# Refining a nanobody against a cyanophage baseplate plug protein

The target is a cyanophage protein containing a Pam3 baseplate plug gp18 domain, possibly represented here by just one domain. The site combines strand surfaces, neighboring loops and a helix near the C-terminus. The binder is a 118-residue nanobody.

Target sequence: MAQYLKIDLVEKYNNSYSVILEEVEYRIEIKYNRRNDGWYLSFYDPQTYDLDADDNSDSMILGGKKLMPNQNILWRSNDDRLPTGVLAPMDTTRSENPAPVSLDNLGTSKQYELIYFTRQQVIDSQDG

Starting nanobody: EVQLQASGGGLVQPGGSLRLSCAASGISPFFGVRSWYRQAPGKQREVVATIVLPDFTKYQDSVEGRFTISRDMAKNTVYLQMNSLKPEDTAVYFCNAAPILDLNEQYWGQGTQVTVSS

Predicted starting complex, target first:
């Protein structure tokens, strides 16, 4: 089944979540960059991630992926610690010319919601 | 060859109901994103309801609570149940399918006319 990542943007610019994807736990950060009006997502090893640290680069598995409408942020990633499904900000309005993912349109019940499809779901969707 | 066949349109009185069907062939019943659109005369085509498999649903504000998108996996068919119909719902309704990985690869069905008038 698809897994919807609940994103409560409690902190205006920096948000951090623990998630389980296909039975593996990850720490995910979602950070806003004011200079380009964009959101960036990173994956971290939860065993070495320190909530109180300013720098978690040693725990990083995947860093700084810009959230683009309907695009798999795991695309071209070859680190075998990462999940093998599709994680994307899905445009729930299905616009033909969607607005960029930006400060006010990402999150639960907003235009863009983060959704994870498992590897098996992706395979099943491609049978013709 | 991918084909989508929309049906179930017609003429109804305000407050009435219709059920639209979109039968698909040439794609998986688990095919990514399925939607209903509508186009009223003189207006741009707009999305009405979307179902993202397995069961995430989203509706245009003006139809939420009145319309329900659903699917029958065995028949590879997506439905739009339209209740409490209003004259403003008068439009040609189209079904659409897109893969999760490439929303630019969209498949469209033929339209079916829905007319709501007293």
């Amino acid at each position: 089944m698809a897994q919807y990542l609940k994103i409560d943007l409690v902190e205006k610019y920096n948000n951090s979540y623990s998630v389980i994807l296909e039975e593996v736990e990850y720490r995910i950060e979602i950070k806003y960059n004011r200079r380009n009006d964009g959101w960036y997502l990173s994956f971290y090893d939860p065993q070495t991630y320190d909530l109180d640290a300013d720098d978690n680069s040693d725990s990083m598995i995947l860093g700084g992926k810009k959230l683009m409408p309907n695009q798999n942020i795991l695309w071209r990633s070859n680190d075998d610690r990462l999940p093998t499904g599709v994680l994307a900000p899905m445009d729930t309005t299905r616009s033909e010319n969607p607005a960029p993912v930006s400060l006010d349109n990402l999150g639960t019940s907003k235009q863009y919601e983060l959704i994870y499809f498992t590897r098996q779901q992706v395979i099943d969707s491609q049978d013709g | 060859e991918v084909q989508l066949q929309a049906s179930g349109g017609g003429l109804v009185q305000p407050g009435g109901s219709l059920r639209l069907s979109c039968a698909a062939s040439g794609i998986s019943p688990f095919f990514g994103v399925r939607s209903w659109y509508r186009q009223a005369p003189g207006k741009q085509r707009e999305v009405v309801a979307t179902i993202v498999l397995p069961d995430f649903t989203k509706y245009q504000d003006s139809v939420e609570g009145r319309f329900t998108i659903s699917r029958d996996m065995a028949k590879n068919t997506v439905y739009l149940q339209m209740n409490s119909l209003k004259p403003e719902d008068t439009a040609v309704y189209f079904c659409n399918a897109a893969p999760i990985l490439d929303l630019n690869e969209q498949y469209w069905g033929q339209g079916t006319q829905v007319t709501v008038s007293s």

All structures and binding effects here are computed, and none has been tested experimentally. Residues are numbered sequentially along each chain, not by an antibody scheme. Each round alters the current lead, initially the starting nanobody, and is judged against it.

## Round 1: P54I

After P54I, the binder is predicted to hold the target far more loosely than the current lead does. P54, in CDR2, rests against target M1 and A2, while the isoleucine variant cannot be placed reliably. Proline restricts the backbone, so its removal may disturb the shape of the loop. P54 stays.

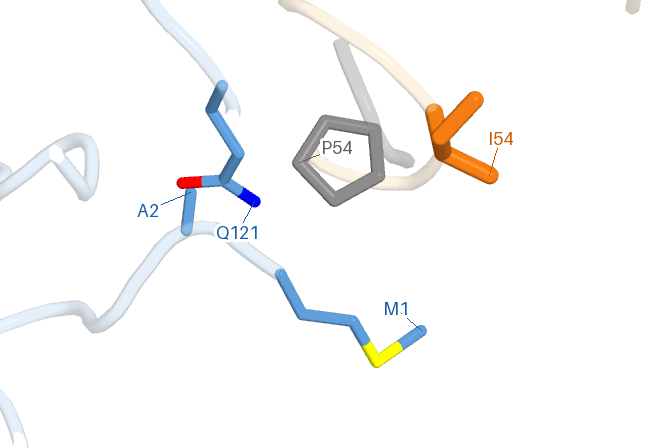
P54I laid onto the earlier design's pose near target M1, A2 and Q121, with the old side chain gray, the new one orange and target residues blue. These views use one predicted model apiece and draw its polar contacts as dashes; a bond that most other predictions lack is treated as absent in the text.

## Round 2: V33I

V33I is predicted to bind more loosely than the current lead. V33, in CDR1, touches target R94, and with isoleucine no dependable binding arrangement emerges. There may be too little room for an extra methylene, and valine is kept.

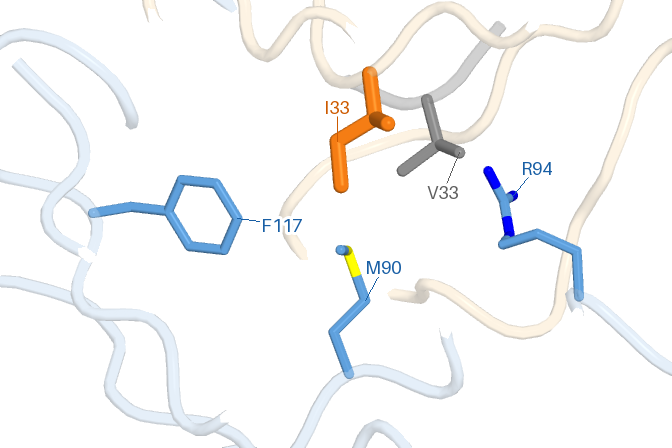
V33I with target M90, R94 and F117.

## Round 3: S35N

S35N is expected to impair binding. S35, in CDR1, only grazes target R94, and the asparagine variant's position on the target is uncertain. The larger amide might crowd the arginine, though the contacts cannot confirm this. Serine remains.

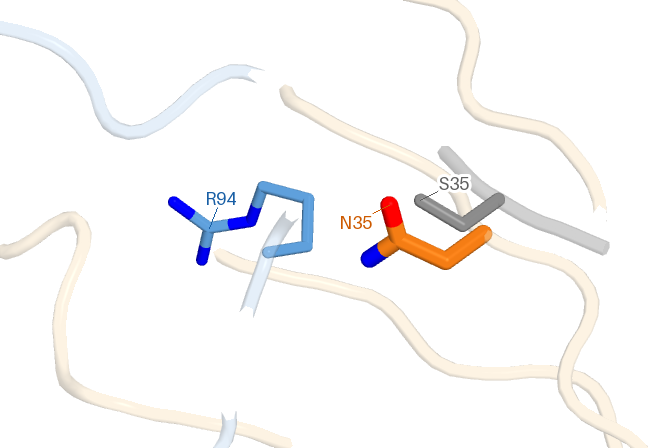
S35N beside target R94.

## Round 4: F56Y

In a word, the prediction for F56Y is better. In CDR2, phenylalanine lies against target Y4, T92 and E113, whereas tyrosine keeps Y4 and meets M90 and I115. Binder V33 leaves target R94, but target Q121 gains a hydrogen bond with the binder's L53 backbone and contact with I100. The benefit may come from this broader resettling, since the added hydroxyl shows no hydrogen bond in this model. F56Y joins the lead.

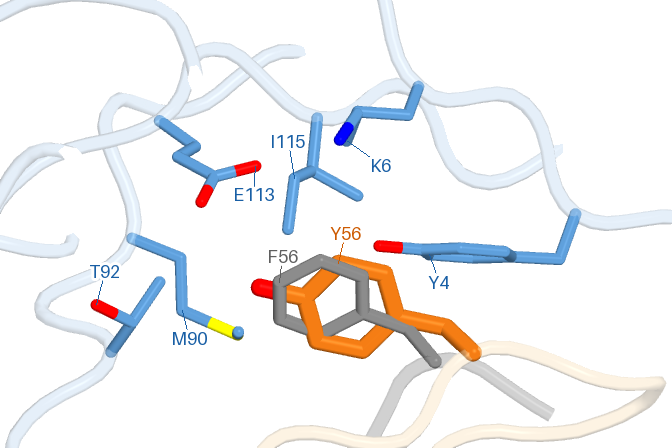
F56Y among target Y4, K6, M90, T92, E113 and I115.

## Round 5: F30L

Predicted affinity for the F30L variant goes down. Both side chains at this CDR1 position touch target D124. Binder F31, V33 and V52 gain contacts, but two from the previous round vanish: the L53 backbone bond to target Q121 and Y56 against target M90. A flat ring may seat the binder better than branched leucine does. The substitution is dropped.

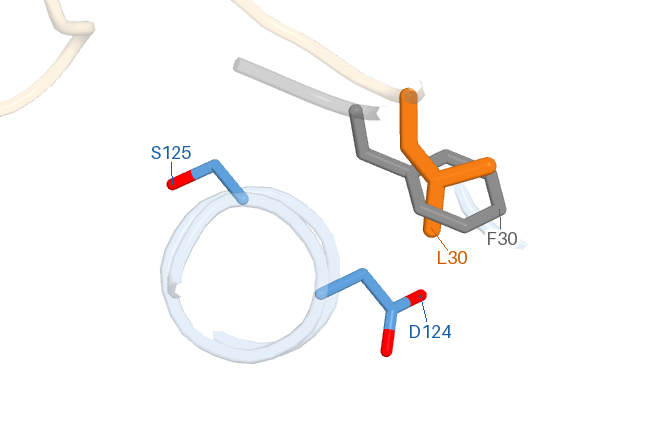
F30L near target D124 and S125.

## Round 6: N104G

With N104G, the modeled grip on the target is far looser. In the current lead, N104 of CDR3 hydrogen-bonds to the backbone of target P69 and to N70, which it also leans against. The glycine variant has no trustworthy placement. Losing the amide while making the loop more flexible plausibly removes an anchor, and N104 is retained.

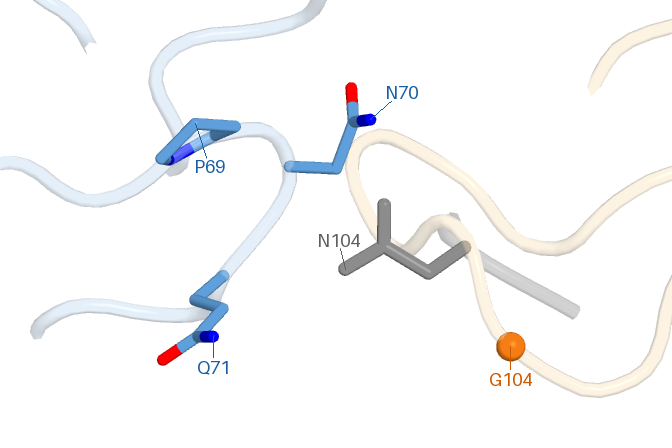
N104G laid onto the earlier design's pose, with target P69, N70 and Q71.

## Round 7: Q106H

Q106H is predicted to bind more tightly than the current lead. Glutamine and histidine at this CDR3 position both merely brush target R94, S95 and E96, so the contacts do not explain the gain. Q106H is carried forward.

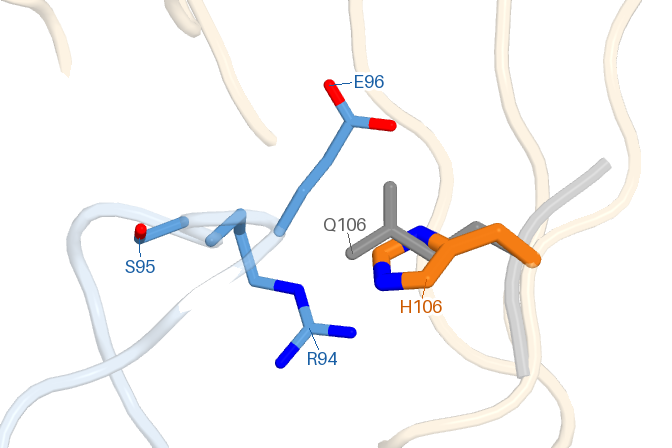
Q106H near target R94, S95 and E96.

## Round 8: A98S

A98S is not expected to move binding. Alanine in CDR3 has only a glancing contact with target R94, while serine hydrogen-bonds to it. The new bond may just repay the cost of taking polar groups out of water. The lead is unchanged.

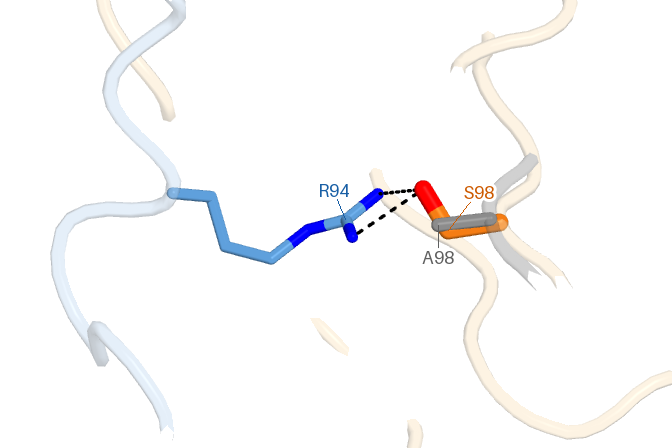
A98S beside target R94.

## Round 9: F30H+L53S+A98S

The computed verdict on F30H+L53S+A98S is better. H30 keeps a flat ring against target D124, and S98 again bonds to target R94. In CDR2, L53 skims target Y4 and Q121, whereas S53 makes no lasting contact. Target E113 gains a hydrogen bond from binder Y56 and a salt bridge with binder K58, which gives up its bond to target T92.

A98S alone is neutral, which suggests the other substitutions matter, but their shares cannot be separated. All three enter the lead.

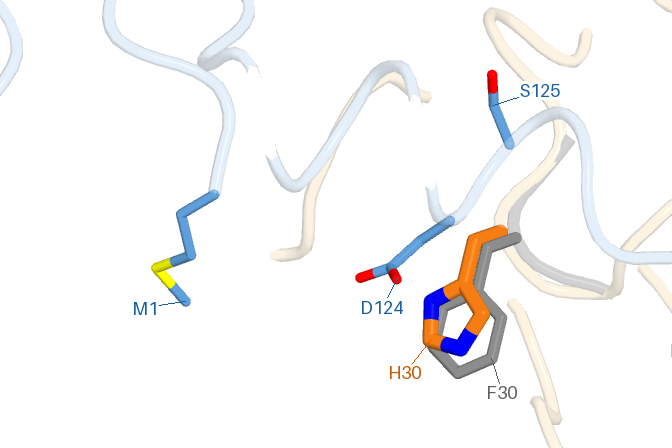
F30H with target M1, D124 and S125.

## Round 10: I100K

Predicted affinity drops sharply for I100K. I100, in CDR3, nestles among target V86, F117, Q121, V122 and S125, where strands meet the helix. Lysine keeps no stable hold there, probably because this largely nonpolar patch offers little to a charge. New contacts from binder F31, S53 and Y56 do not compensate, and I100 stays.

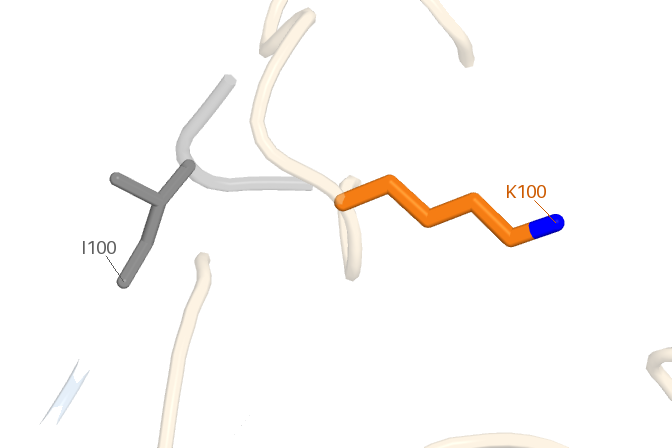
I100K, with the old binder laid onto the new pose and no target residue close enough to be drawn.

## Round 11: L101D

After L101D, the binder is predicted to hold on more loosely. L101, in CDR3, lies against target V122. Aspartate instead hydrogen-bonds to target Q126, and binder I100 also loses V122. A polar bond seems a poor exchange for covering this nonpolar side chain, even with added contacts from binder V33 and S53. Leucine is kept.

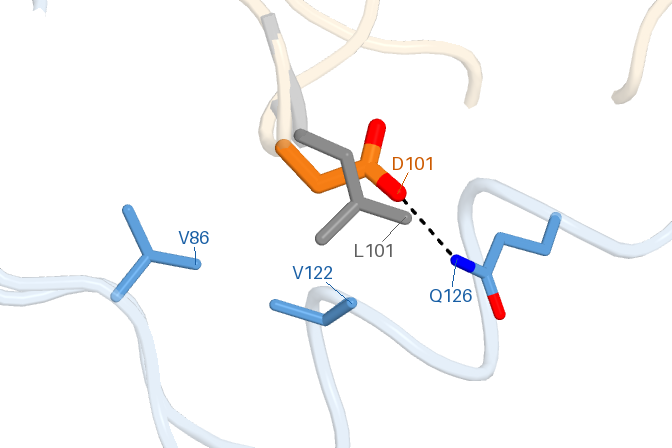
L101D with target V86, V122 and Q126.

## Round 12: I100L

I100L is expected to be a looser binder than the current lead. Leucine preserves the contacts with target F117, Q121, V122 and S125 but misses V86, while binder S28 gains a hydrogen bond to the backbone of target D127. The two side chains are isomers, so the patch appears to care about shape as well as hydrophobicity. The substitution is not adopted.

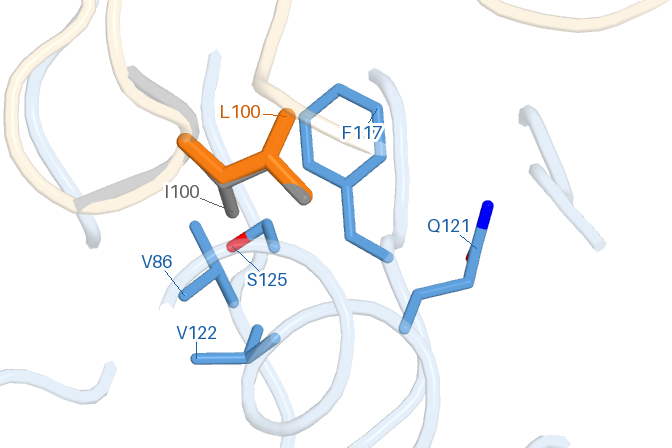
I100L among target V86, F117, Q121, V122 and S125.

## Round 13: Y56K

Y56K leaves modeled binding about where it is. Tyrosine touches target Y4, M90 and I115 and bonds to E113. Lysine keeps only Y4, which binder K58 now also meets. A positive charge near acidic E113 might offset the losses, although K56 shows no salt bridge. An aromatic ring therefore seems dispensable here, but with nothing gained, Y56 remains.

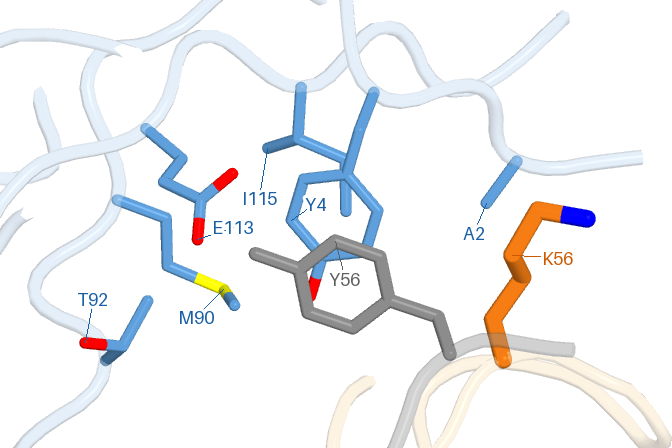
Y56K with target A2, Y4, M90, T92, E113 and I115.

## Round 14: I27V

The prediction for I27V comes out neutral. Either side chain at this CDR1 position only skirts target G128, so the lost carbon probably matters little. Binder S28 gains a bond to the backbone of target D127, while binder I100 loses target V122. The lead keeps I27.

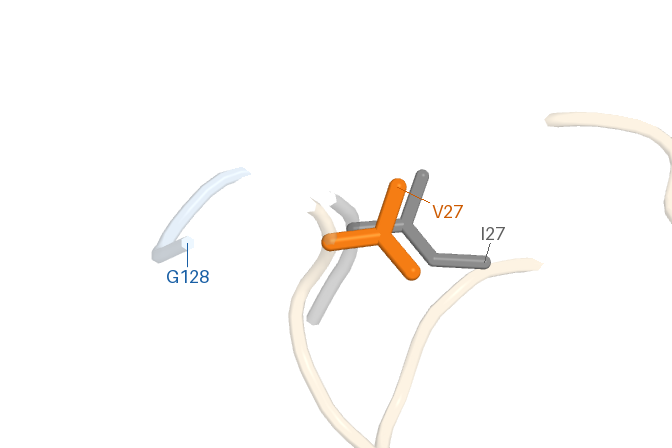
I27V near target G128.

## Round 15: S28T+D55A+L103Y

Predicted affinity for S28T+D55A+L103Y falls steeply. In CDR1, S28 bonds to the backbone of target D124 and touches S125, but threonine sustains neither contact. In CDR2, D55 hardly reaches target M1, while alanine meets Q3 and Y4. In CDR3, Y103 keeps leucine's contacts with target N70 and M90 and touches R94, but the hydrogen bond from this position's backbone to R94 is gone.

The binder also shifts, pulling V52 and Y56 off target M90 and I100 off target V86. No single substitution can be blamed, and none is kept.

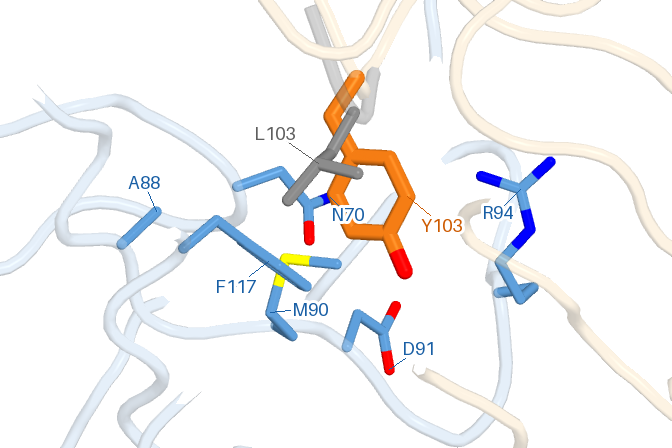
L103Y with target N70, A88, M90, D91, R94 and F117.

## Round 16: I100R

With I100R, the binder is expected to hold the target far more loosely. Arginine leaves isoleucine's patch and only brushes target S125. Binder F31 and V33 gain contacts, but CDR3 loses the bonds from the L103 backbone to target R94 and from N104 to the target P69 backbone. As with lysine, a long charged side chain seems unsuited to this spot, and I100 is retained.

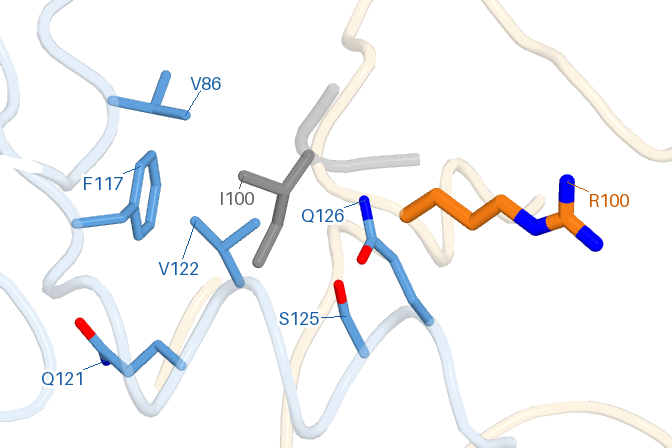
I100R with target V86, F117, Q121, V122, S125 and Q126.

## Round 17: G32R

G32R is predicted to bind more loosely than the current lead. Glycine, in CDR1, lies just within reach of target S125. Arginine reaches target F117, and binder V33 regains target R94, so the contacts alone do not account for the decline. The loop may need glycine's backbone freedom, or the charge may sit poorly near the nonpolar patch. G32 stays.

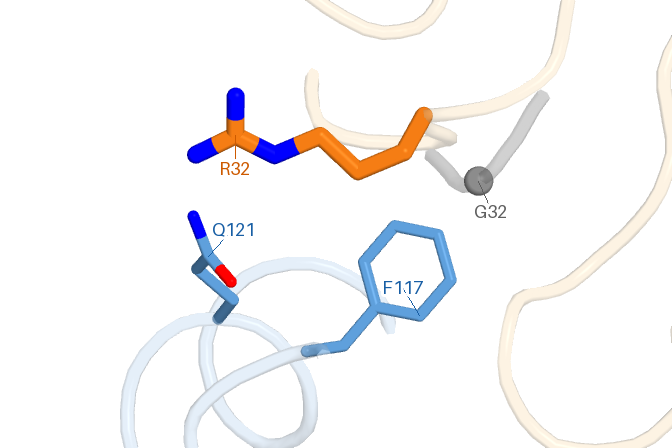
G32R near target F117 and Q121.

## The resulting design

The best design is the lead from round 9, carrying F30H+L53S+F56Y+A98S+Q106H. It is predicted to bind far better than the starting nanobody, and its interface is modeled with confidence.

Final nanobody: EVQLQASGGGLVQPGGSLRLSCAASGISPHFGVRSWYRQAPGKQREVVATIVSPDYTKYQDSVEGRFTISRDMAKNTVYLQMNSLKPEDTAVYFCNASPILDLNEHYWGQGTQVTVSS

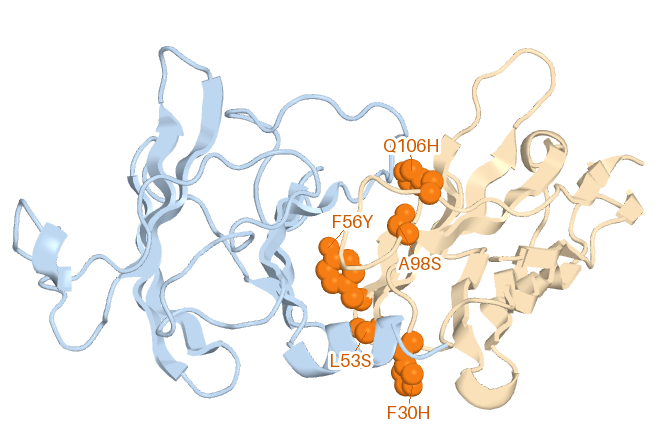
The final complex, with the target pale blue, the binder pale orange and side chains that differ from the start as orange spheres.

## What this target wants from a binder

The predictions favor a CDR3 that combines nonpolar fit with polar anchoring. Binder position 100 prefers isoleucine against target V86, F117 and the helix, and position 101 prefers leucine to aspartate beside target V122. The amide of binder N104 appears to secure the loop to target P69 and N70, while L103 covers target M90.

Around target R94, the favored design keeps compact V33 and S35, with hydrogen bonds from S98, Y37 and the L103 backbone. The framework also contributes, as binder R45 pairs with target E96 and W108 rests against it. Histidine is favored at binder position 106, for reasons that remain unclear.

In CDR2, the models favor proline at 54 and tyrosine or lysine at 56, with V52 against the target's nonpolar strand surface and K58 paired with target E113. In CDR1, they favor a flat ring at 30 and glycine at 32, while S28 bonds to the target helix.

The predictions argue against positive charge or even altered branching at binder position 100, extra bulk at 32, 33 or 35, and removing the N104 amide. They also caution against valuing a new hydrogen bond for its own sake, especially when it replaces a nonpolar contact.